The target was a plasmid stabilization protein from Morganellaceae, or possibly one domain of it: MITISWEETAQTDREKIYLYFFEQAGLLLADEIDAKFVEMAELLKVTPYAGIKARNSPDERYRKLVVPHFPFIMLYRYDEDMENIKILRILHTARRIAGLF

The starting binder was a nanobody (VHH): DVQLVESGGGLVQAGGSLRLSCAASGFTFSDYAMYWGRQAPGKGREWVSGIIRDGDYIAYASSVKGRFTISRDNAKNTLYLQMNNLKPEDTALYYCARLAQDAGSRFTLYWGQGTQVTVSS

Here is the predicted structure of the unmutated complex.
Amino acid sequence: MITISWEETAQTDREKIYLYFFEQAGLLLADEIDAKFVEMAELLKVTPYAGIKARNSPDERYRKLVVPHFPFIMLYRYDEDMENIKILRILHTARRIAGLF
Amino acid sequence: DVQLVESGGGLVQAGGSLRLSCAASGFTFSDYAMYWGRQAPGKGREWVSGIIRDGDYIAYASSVKGRFTISRDNAKNTLYLQMNNLKPEDTALYYCARLAQDAGSRFTLYWGQGTQVTVSS
């Protein structure tokens, strides 16, 4: 069974995004967006290759998943041998990811 | 036990300043984003300001931006709110809150007991 783990940096990304939307639009939207991130992570347990290969990454295990309805991607790594998906970052879709590895 | 203890409230004249403190215990303070909220008599709780665990991102409600400054000292397990140019509409019970991930992966807020700020005109 595939397990999900969240890197400390990804948790910080979640907090920053939550605080940002809390400021911009209030609690309901912030909660909705964060719930979408959790939903997308759960999707990866069933479809670990749903994201596309992340360019400029160390190997083919690094992938990015577009988050529906919101301008974010989730950067993750799937380790088939350990049956683990590690959420590495949550980034605005316009942000370059090359230096994040 | 998780505890958040606010202090520094009091009575101040309009235009004055106060500094609130929130002493945290029972958890690793530096692992959590922290918030200030407030509740005026007869009103719902209102968001005031928040700061992420490492301090790199800070946000304010529009009603307090430019007048209030949130900060944290992770070595002292303490959250601060510097309030300048206080107005009568700032009168409220001020709470600090911890933003935590619960067992279901959703964020939740854990609120302290609050400290009263009263601004006289």

The site lay on the target's helices, where Y18, L19 and F22 formed a hydrophobic patch among the charged R14, E15, K16, E23 and D34. Residues are numbered sequentially along each chain, with no antibody numbering scheme. All structures and binding effects here were predicted by computer, and none was measured in a lab.

Each mutant carried one or more swaps in the nanobody and was compared with the reference, the best design up to that point.

## Mutant 1: L99Y

L99Y, in CDR3, was predicted to be deleterious. The leucine had rested against the target's Y18, and with tyrosine the nanobody could not be placed reliably. The larger, more rigid side chain may have fitted poorly there.

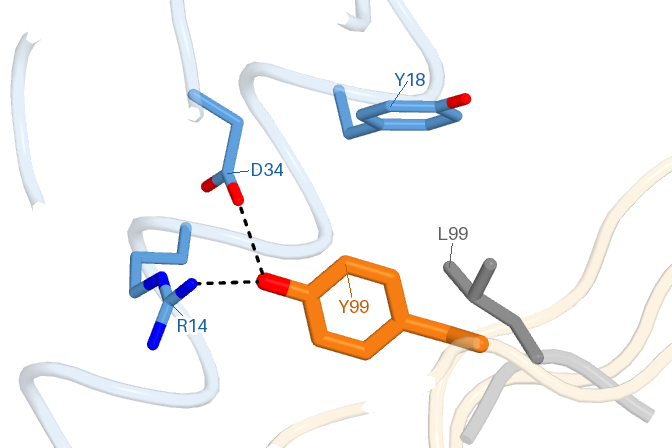
L99Y near target R14, Y18 and D34, with the old side chain in gray, the new one in orange and the target's residues in blue. Dashes in these pictures mark polar contacts in a single prediction; the text goes by what most predictions agree on, which may be fewer bonds.

## Mutant 2: Y57F and F107S

Pairing Y57F in CDR2 with F107S in CDR3 reduced predicted binding. Y57 had touched target K16, L19 and Y20, while F107 lay against target R14, E15, Y18 and D34. The mutant had no dependable pose. Losing the F107 ring is a plausible cause, though neither swap was tested alone.

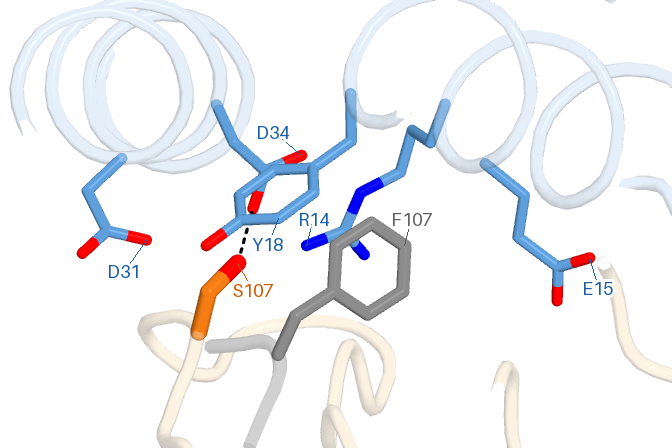
F107S beside target R14, E15, Y18, D31 and D34.

## Mutant 3: L99M and F107Y

The mutant with L99M and F107Y ranked worse. Both original side chains had met the target's Y18, and their replacements left the binding geometry uncertain. Methionine is still hydrophobic and tyrosine adds only a hydroxyl, so this part of CDR3 seemed sensitive even to conservative changes.

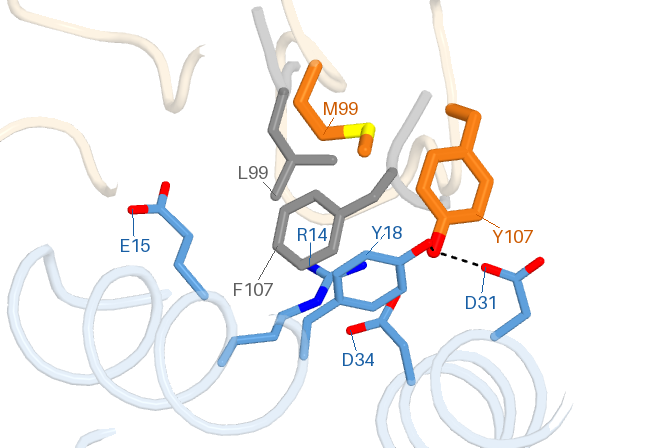
F107Y and L99M with target R14, E15, Y18 and D34.

## Mutant 4: A59R

A59R, in CDR2, improved predicted binding. Arginine kept alanine's contacts with target L19 and E23 and added a salt bridge to E23, while the nanobody's framework residue W47 also reached L19. The charge pairing probably helped in this setting, and the mutant became the reference.

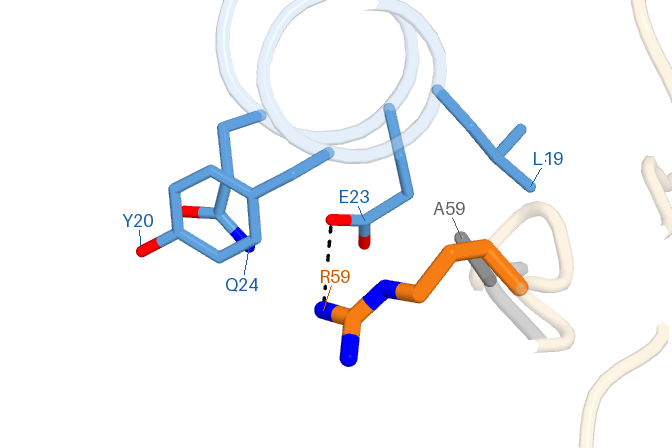
A59R alongside target L19, Y20, E23 and Q24.

## Mutant 5: L99W, G104Y and F107E

Together, the CDR3 swaps L99W, G104Y and F107E were predicted to be deleterious. Tryptophan spread over target R14, E15, Y18 and D34, the surface F107 had covered, while neither Y104 nor E107 held a lasting contact.

The nanobody's T108 gained a hydrogen bond to target D31, but those from Q101 to target Q11 and from the S105 backbone to target R14 disappeared. Covering the same patch from another position apparently could not offset the other changes.

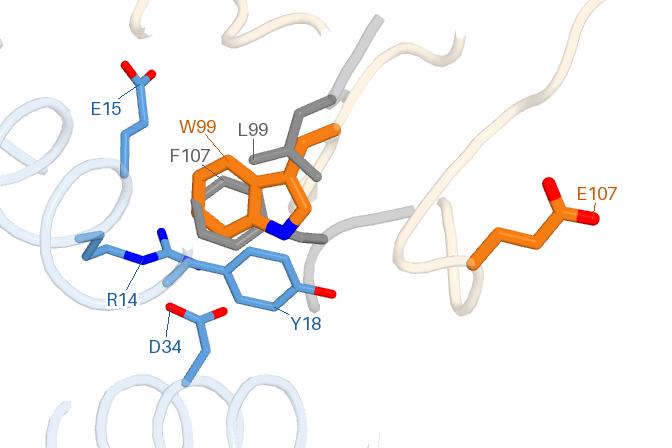
L99W and F107E near target R14, E15, Y18 and D34.

## Mutant 6: I52N and G104S

Predicted binding was greatly reduced by I52N with G104S. In CDR2, I52 had leaned on target E15 and K16, whereas G104 only grazed target V38. No trustworthy pose emerged, so the new contacts could not be assessed.

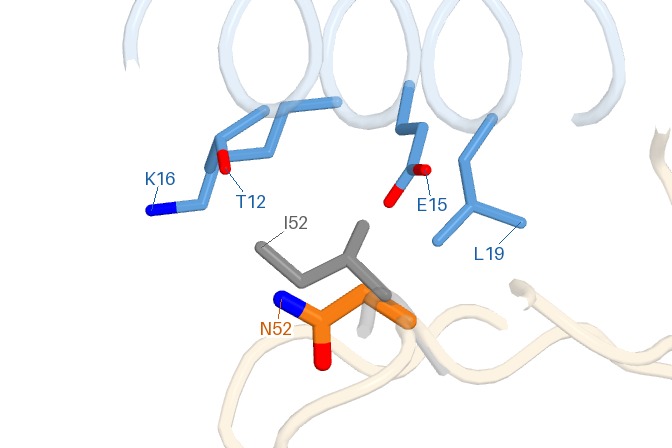
I52N with target T12, E15, K16 and L19.

## Mutant 7: A33K

A33K, in CDR1, ranked far worse. Alanine had sat against the target's E15, and the lysine mutant could not be positioned with confidence. Lysine can pair with glutamate, but it needs room to do so, and this spot may only have had space for a small side chain.

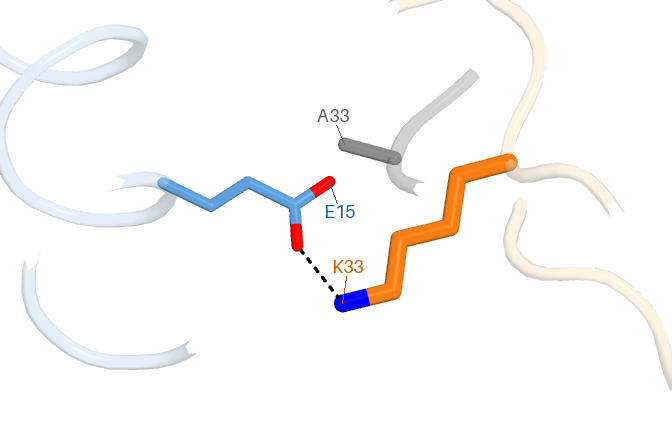
A33K next to target E15.

## Mutant 8: I52N

On its own, I52N was predicted to be strongly deleterious. Isoleucine's packing against target E15 and K16 dwindled to a faint touch on K16. The nanobody's W47 also lost target L19, although the F107 backbone gained a hydrogen bond to target D34.

Glutamate and lysine carry their charges on nonpolar stems, which probably suited isoleucine better than polar asparagine.

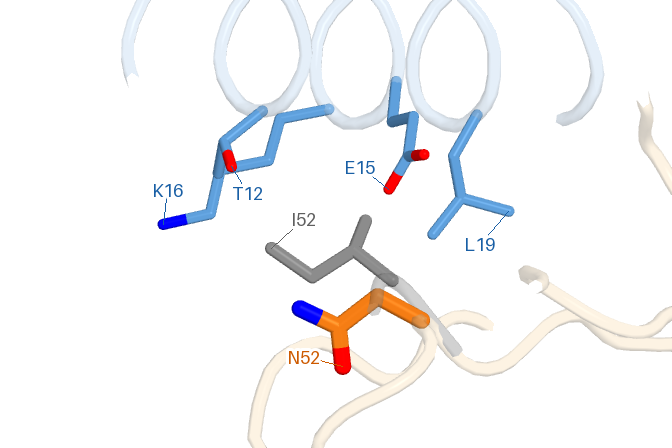
The single swap I52N among target T12, E15, K16 and L19.

## Mutant 9: Y57D and S105G

Y57D combined with S105G was predicted to be beneficial. Of tyrosine's contacts with target K16, L19 and Y20, aspartate retained only L19. In CDR3, glycine preserved the backbone hydrogen bond to target R14, and the F107 backbone gained one to target D34. W47 lost target L19, and Q101 lost its bond to target Q11.

Glycine may have let the loop settle more comfortably, or aspartate may have suited the nearby positive charge of target K16. Both swaps passed into the new reference.

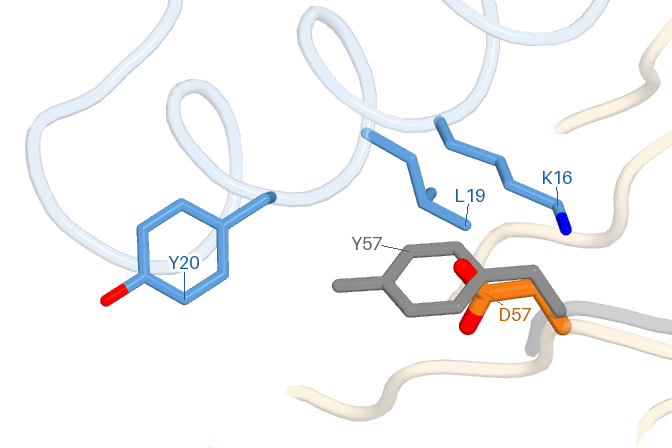
Y57D beside target K16, L19 and Y20.

## Mutant 10: R59A

R59A, which restored the starting alanine, ranked better and became the reference. It gave up the salt bridge to target E23 and a contact with target Y20, but still touched L19 and E23. Meanwhile, Q101 gained a hydrogen bond to target R14.

The local contacts do not explain the reversal. Arginine's value may have depended on its surroundings, which now included D57 and G105.

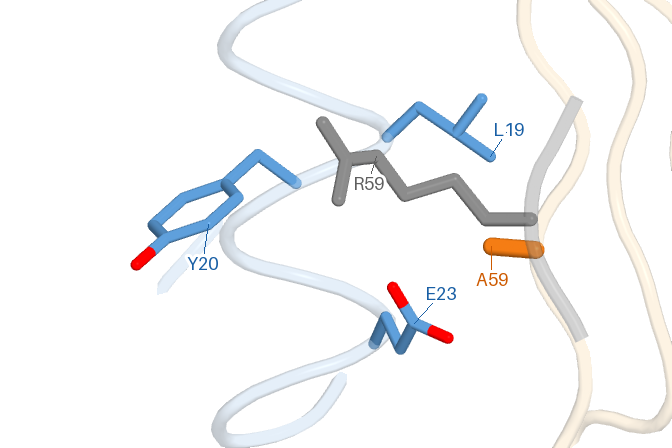
R59A near target L19, Y20 and E23.

## Mutant 11: Y35F

Removing a hydroxyl from CDR1 with Y35F reduced predicted binding. Both rings lay against target Y18, L19 and F22, and the nanobody's Y60 gained a backbone hydrogen bond to target E23. These contacts leave the preference for tyrosine unexplained.

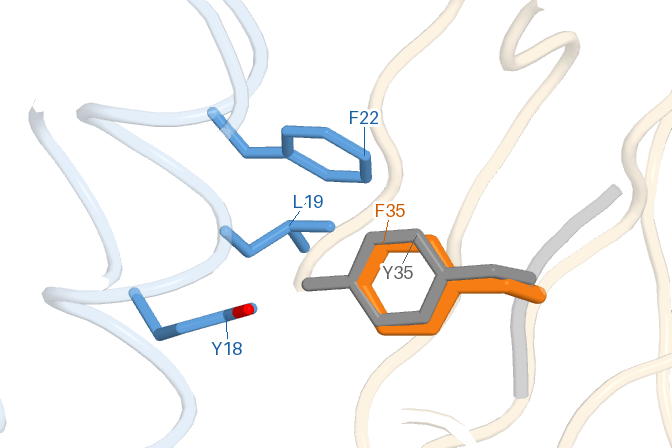
Y35F with target Y18, L19 and F22.

## Mutant 12: R106I

The CDR3 swap R106I ranked far worse. Like arginine, isoleucine touched target A35 and V38. However, neighboring F107 lost its backbone hydrogen bond to target D34, while R53 gained a salt bridge to target E8. A side chain that branches close to the backbone may have disturbed the loop's shape.

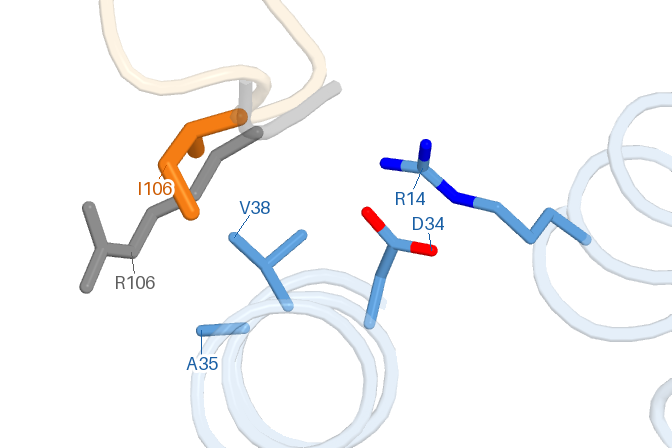
R106I alongside target R14, D34, A35 and V38.

## Mutant 13: D57Y and F107S

With D57Y and F107S, predicted binding was sharply reduced. D57 had touched only target K16 in the reference, and tyrosine added L19. Serine kept a contact with target Y18 and hydrogen-bonded to D34, but no longer covered R14 or E15.

Q101 also lost its bond to target R14, and R106 lost target V38, suggesting that CDR3 had loosened more widely.

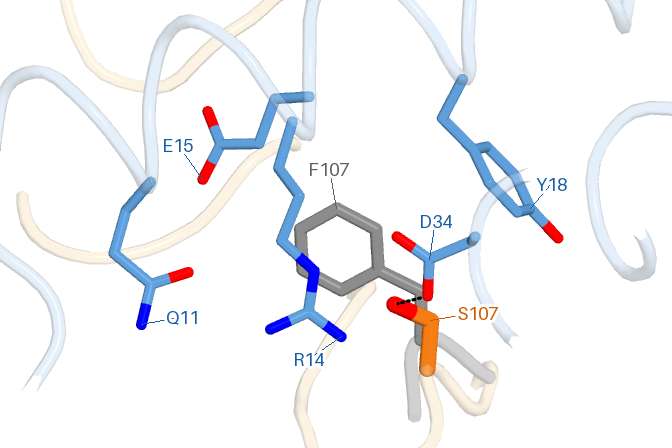
F107S among target Q11, R14, E15, Y18 and D34.

## Mutant 14: I52D and I58F

The CDR2 pair I52D and I58F was predicted to be highly deleterious. I52 had rested on target E15 and K16, and I58 had only brushed target L19. The mutant's pose was unresolved. Aspartate would put a negative charge near target E15 and, like asparagine, remove hydrophobic surface, though I58F may have contributed too.

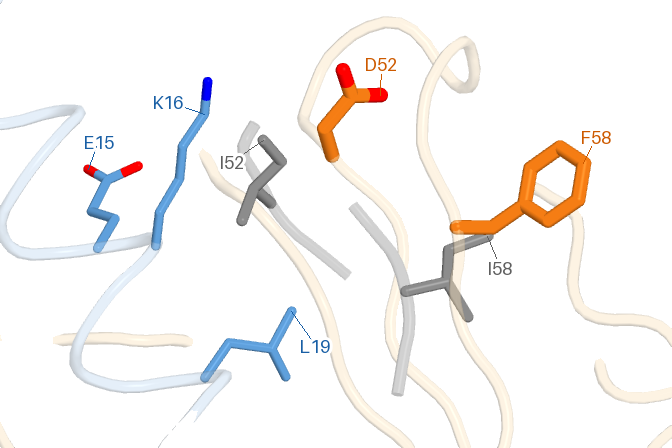
I52D and I58F near target E15, K16 and L19.

## Mutant 15: D57F, I58T and F107Q

Combining D57F, I58T and F107Q gave a mutant that ranked far worse. F57 extended from target K16 to L19 and Y20, T58 made no consistent contact, and the Y60 backbone gained a hydrogen bond to target E23.

In CDR3, Q107 touched only target Y18 and D34 and lacked the backbone bond to D34. Q101 and R106 again lost target R14 and V38, respectively. Broader contact in CDR2 did not appear to compensate.

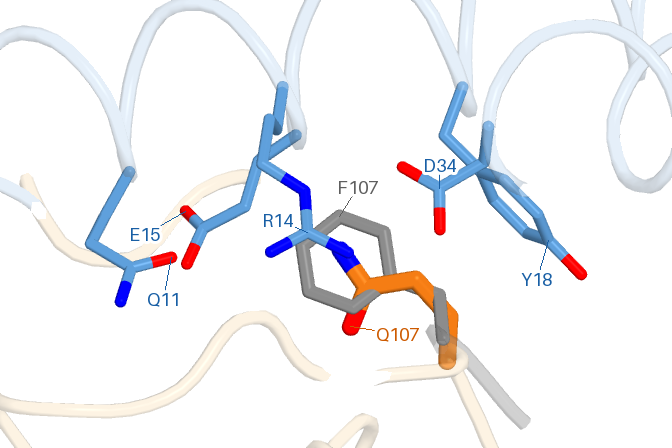
F107Q with target Q11, R14, E15, Y18 and D34.

## Mutant 16: Q101H

Q101H, in CDR3, was predicted to be deleterious. Histidine hydrogen-bonded to target R14 just as glutamine had, so the contacts offer no clear cause. Glutamine's flexibility may have allowed a better geometry.

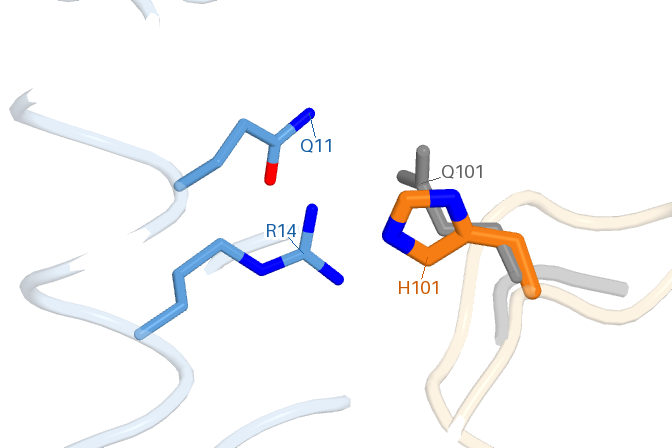
Q101H beside target Q11 and R14.

## Mutant 17: L99I

L99I greatly reduced predicted binding. Isoleucine still met target Y18, but A33 lost target E15 and Q101 lost its bond to target R14. New salt bridges joined R53 to target E8 and D57 to target K16.

Leucine and isoleucine differ only in where they branch. Taken with L99Y, this suggests that shape mattered here beyond hydrophobicity.

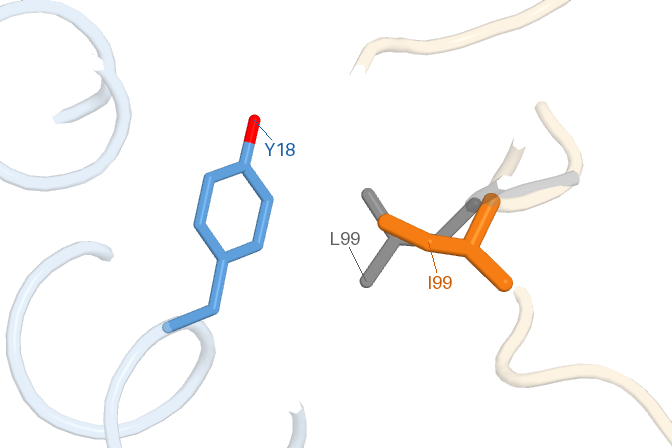
L99I next to target Y18.

## Mutant 18: G50N, L99G and F107K

The mutant carrying G50N, L99G and F107K ranked far worse. In CDR2, G50 had lightly touched target L19, while L99 and F107 had both pressed against target Y18. No reliable arrangement of the complex was found. Removing both hydrophobic side chains probably undermined CDR3, but the swaps' effects cannot be separated.

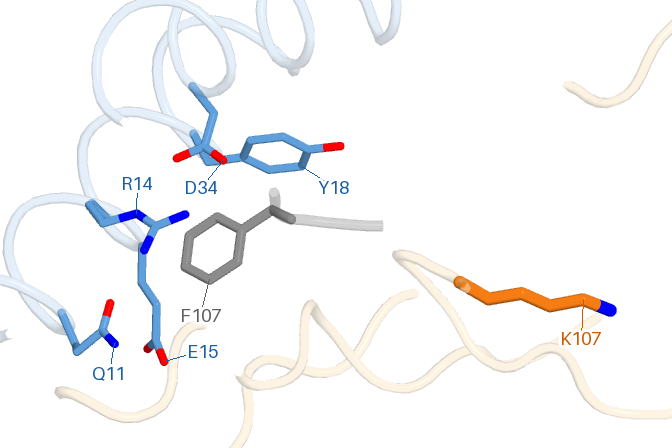
F107K, with the mutant laid onto the earlier design's pose, near target Q11, R14, E15, Y18 and D34.

## Mutant 19: D31S, R53H and I58Y

Predicted binding was improved by D31S in CDR1 together with R53H and I58Y in CDR2. Histidine replaced arginine's salt bridge to target E15 with side-chain and backbone hydrogen bonds, stayed against E15 and also reached target T12. Positions 31 and 58 still only skimmed target E15 and L19, respectively, and Q101 lost its bond to target R14.

Histidine may have fitted more closely, and removing the nanobody's D31 may have eased repulsion with target E15. No swap was isolated, and all three were carried forward.

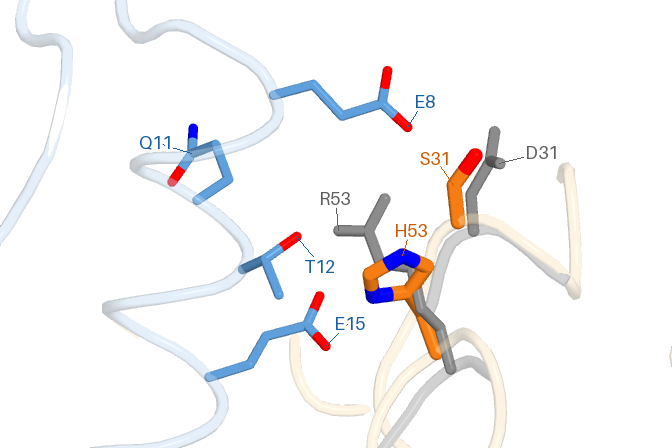
R53H and D31S with target E8, Q11, T12 and E15.

## What this target wants from a binder

Mutant 19 was the best design overall. It carried D31S, R53H, Y57D, I58Y and S105G, ranked far better than the start, and had a confidently predicted interface.

Its sequence was: DVQLVESGGGLVQAGGSLRLSCAASGFTFSSYAMYWGRQAPGKGREWVSGIIHDGDDYAYASSVKGRFTISRDNAKNTLYLQMNNLKPEDTALYYCARLAQDAGGRFTLYWGQGTQVTVSS

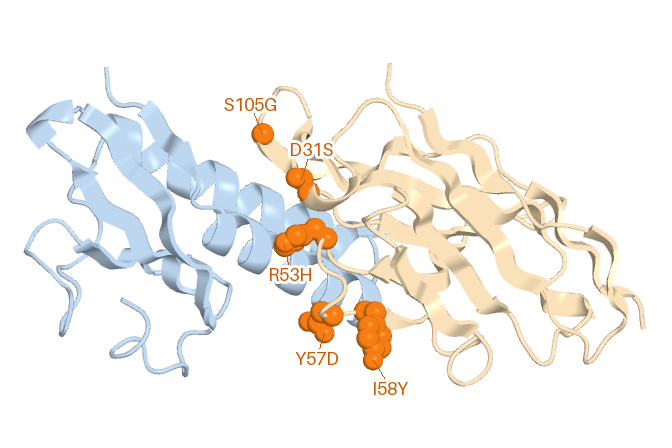
The whole final complex, with the target in pale blue, the nanobody in pale orange and the side chains that differ from the start as orange spheres.

The predictions favored closely fitted hydrophobic side chains around the target's Y18, L19 and F22. On the nanobody, that meant leucine at 99, tyrosine at 35 and phenylalanine at 107, with W47 and L109 also covering target F22. In the best design, CDR3 added backbone hydrogen bonds from G105 to target R14 and from F107 to target D34. Arginine was preferred to isoleucine at 106, and glutamine to histidine at 101.

Around the target's E15, the favored combination was a small alanine at 33, a hydrophobic isoleucine at 52 and a hydrogen-bonding histidine at 53, though the histidine was only tested alongside other swaps. Near target E23, alanine was preferred at 59 once D57 and G105 were present, and the framework's K65 supplied a salt bridge.

The predictions argued against lysine at 33, polar or acidic residues at 52, and reshaping L99. Every mutant that replaced F107 also ranked worse, always with other swaps present. Extra salt bridges were an unreliable guide to predicted binding, and preserving the hydrophobic fit and the CDR3 backbone bonds appeared to matter more.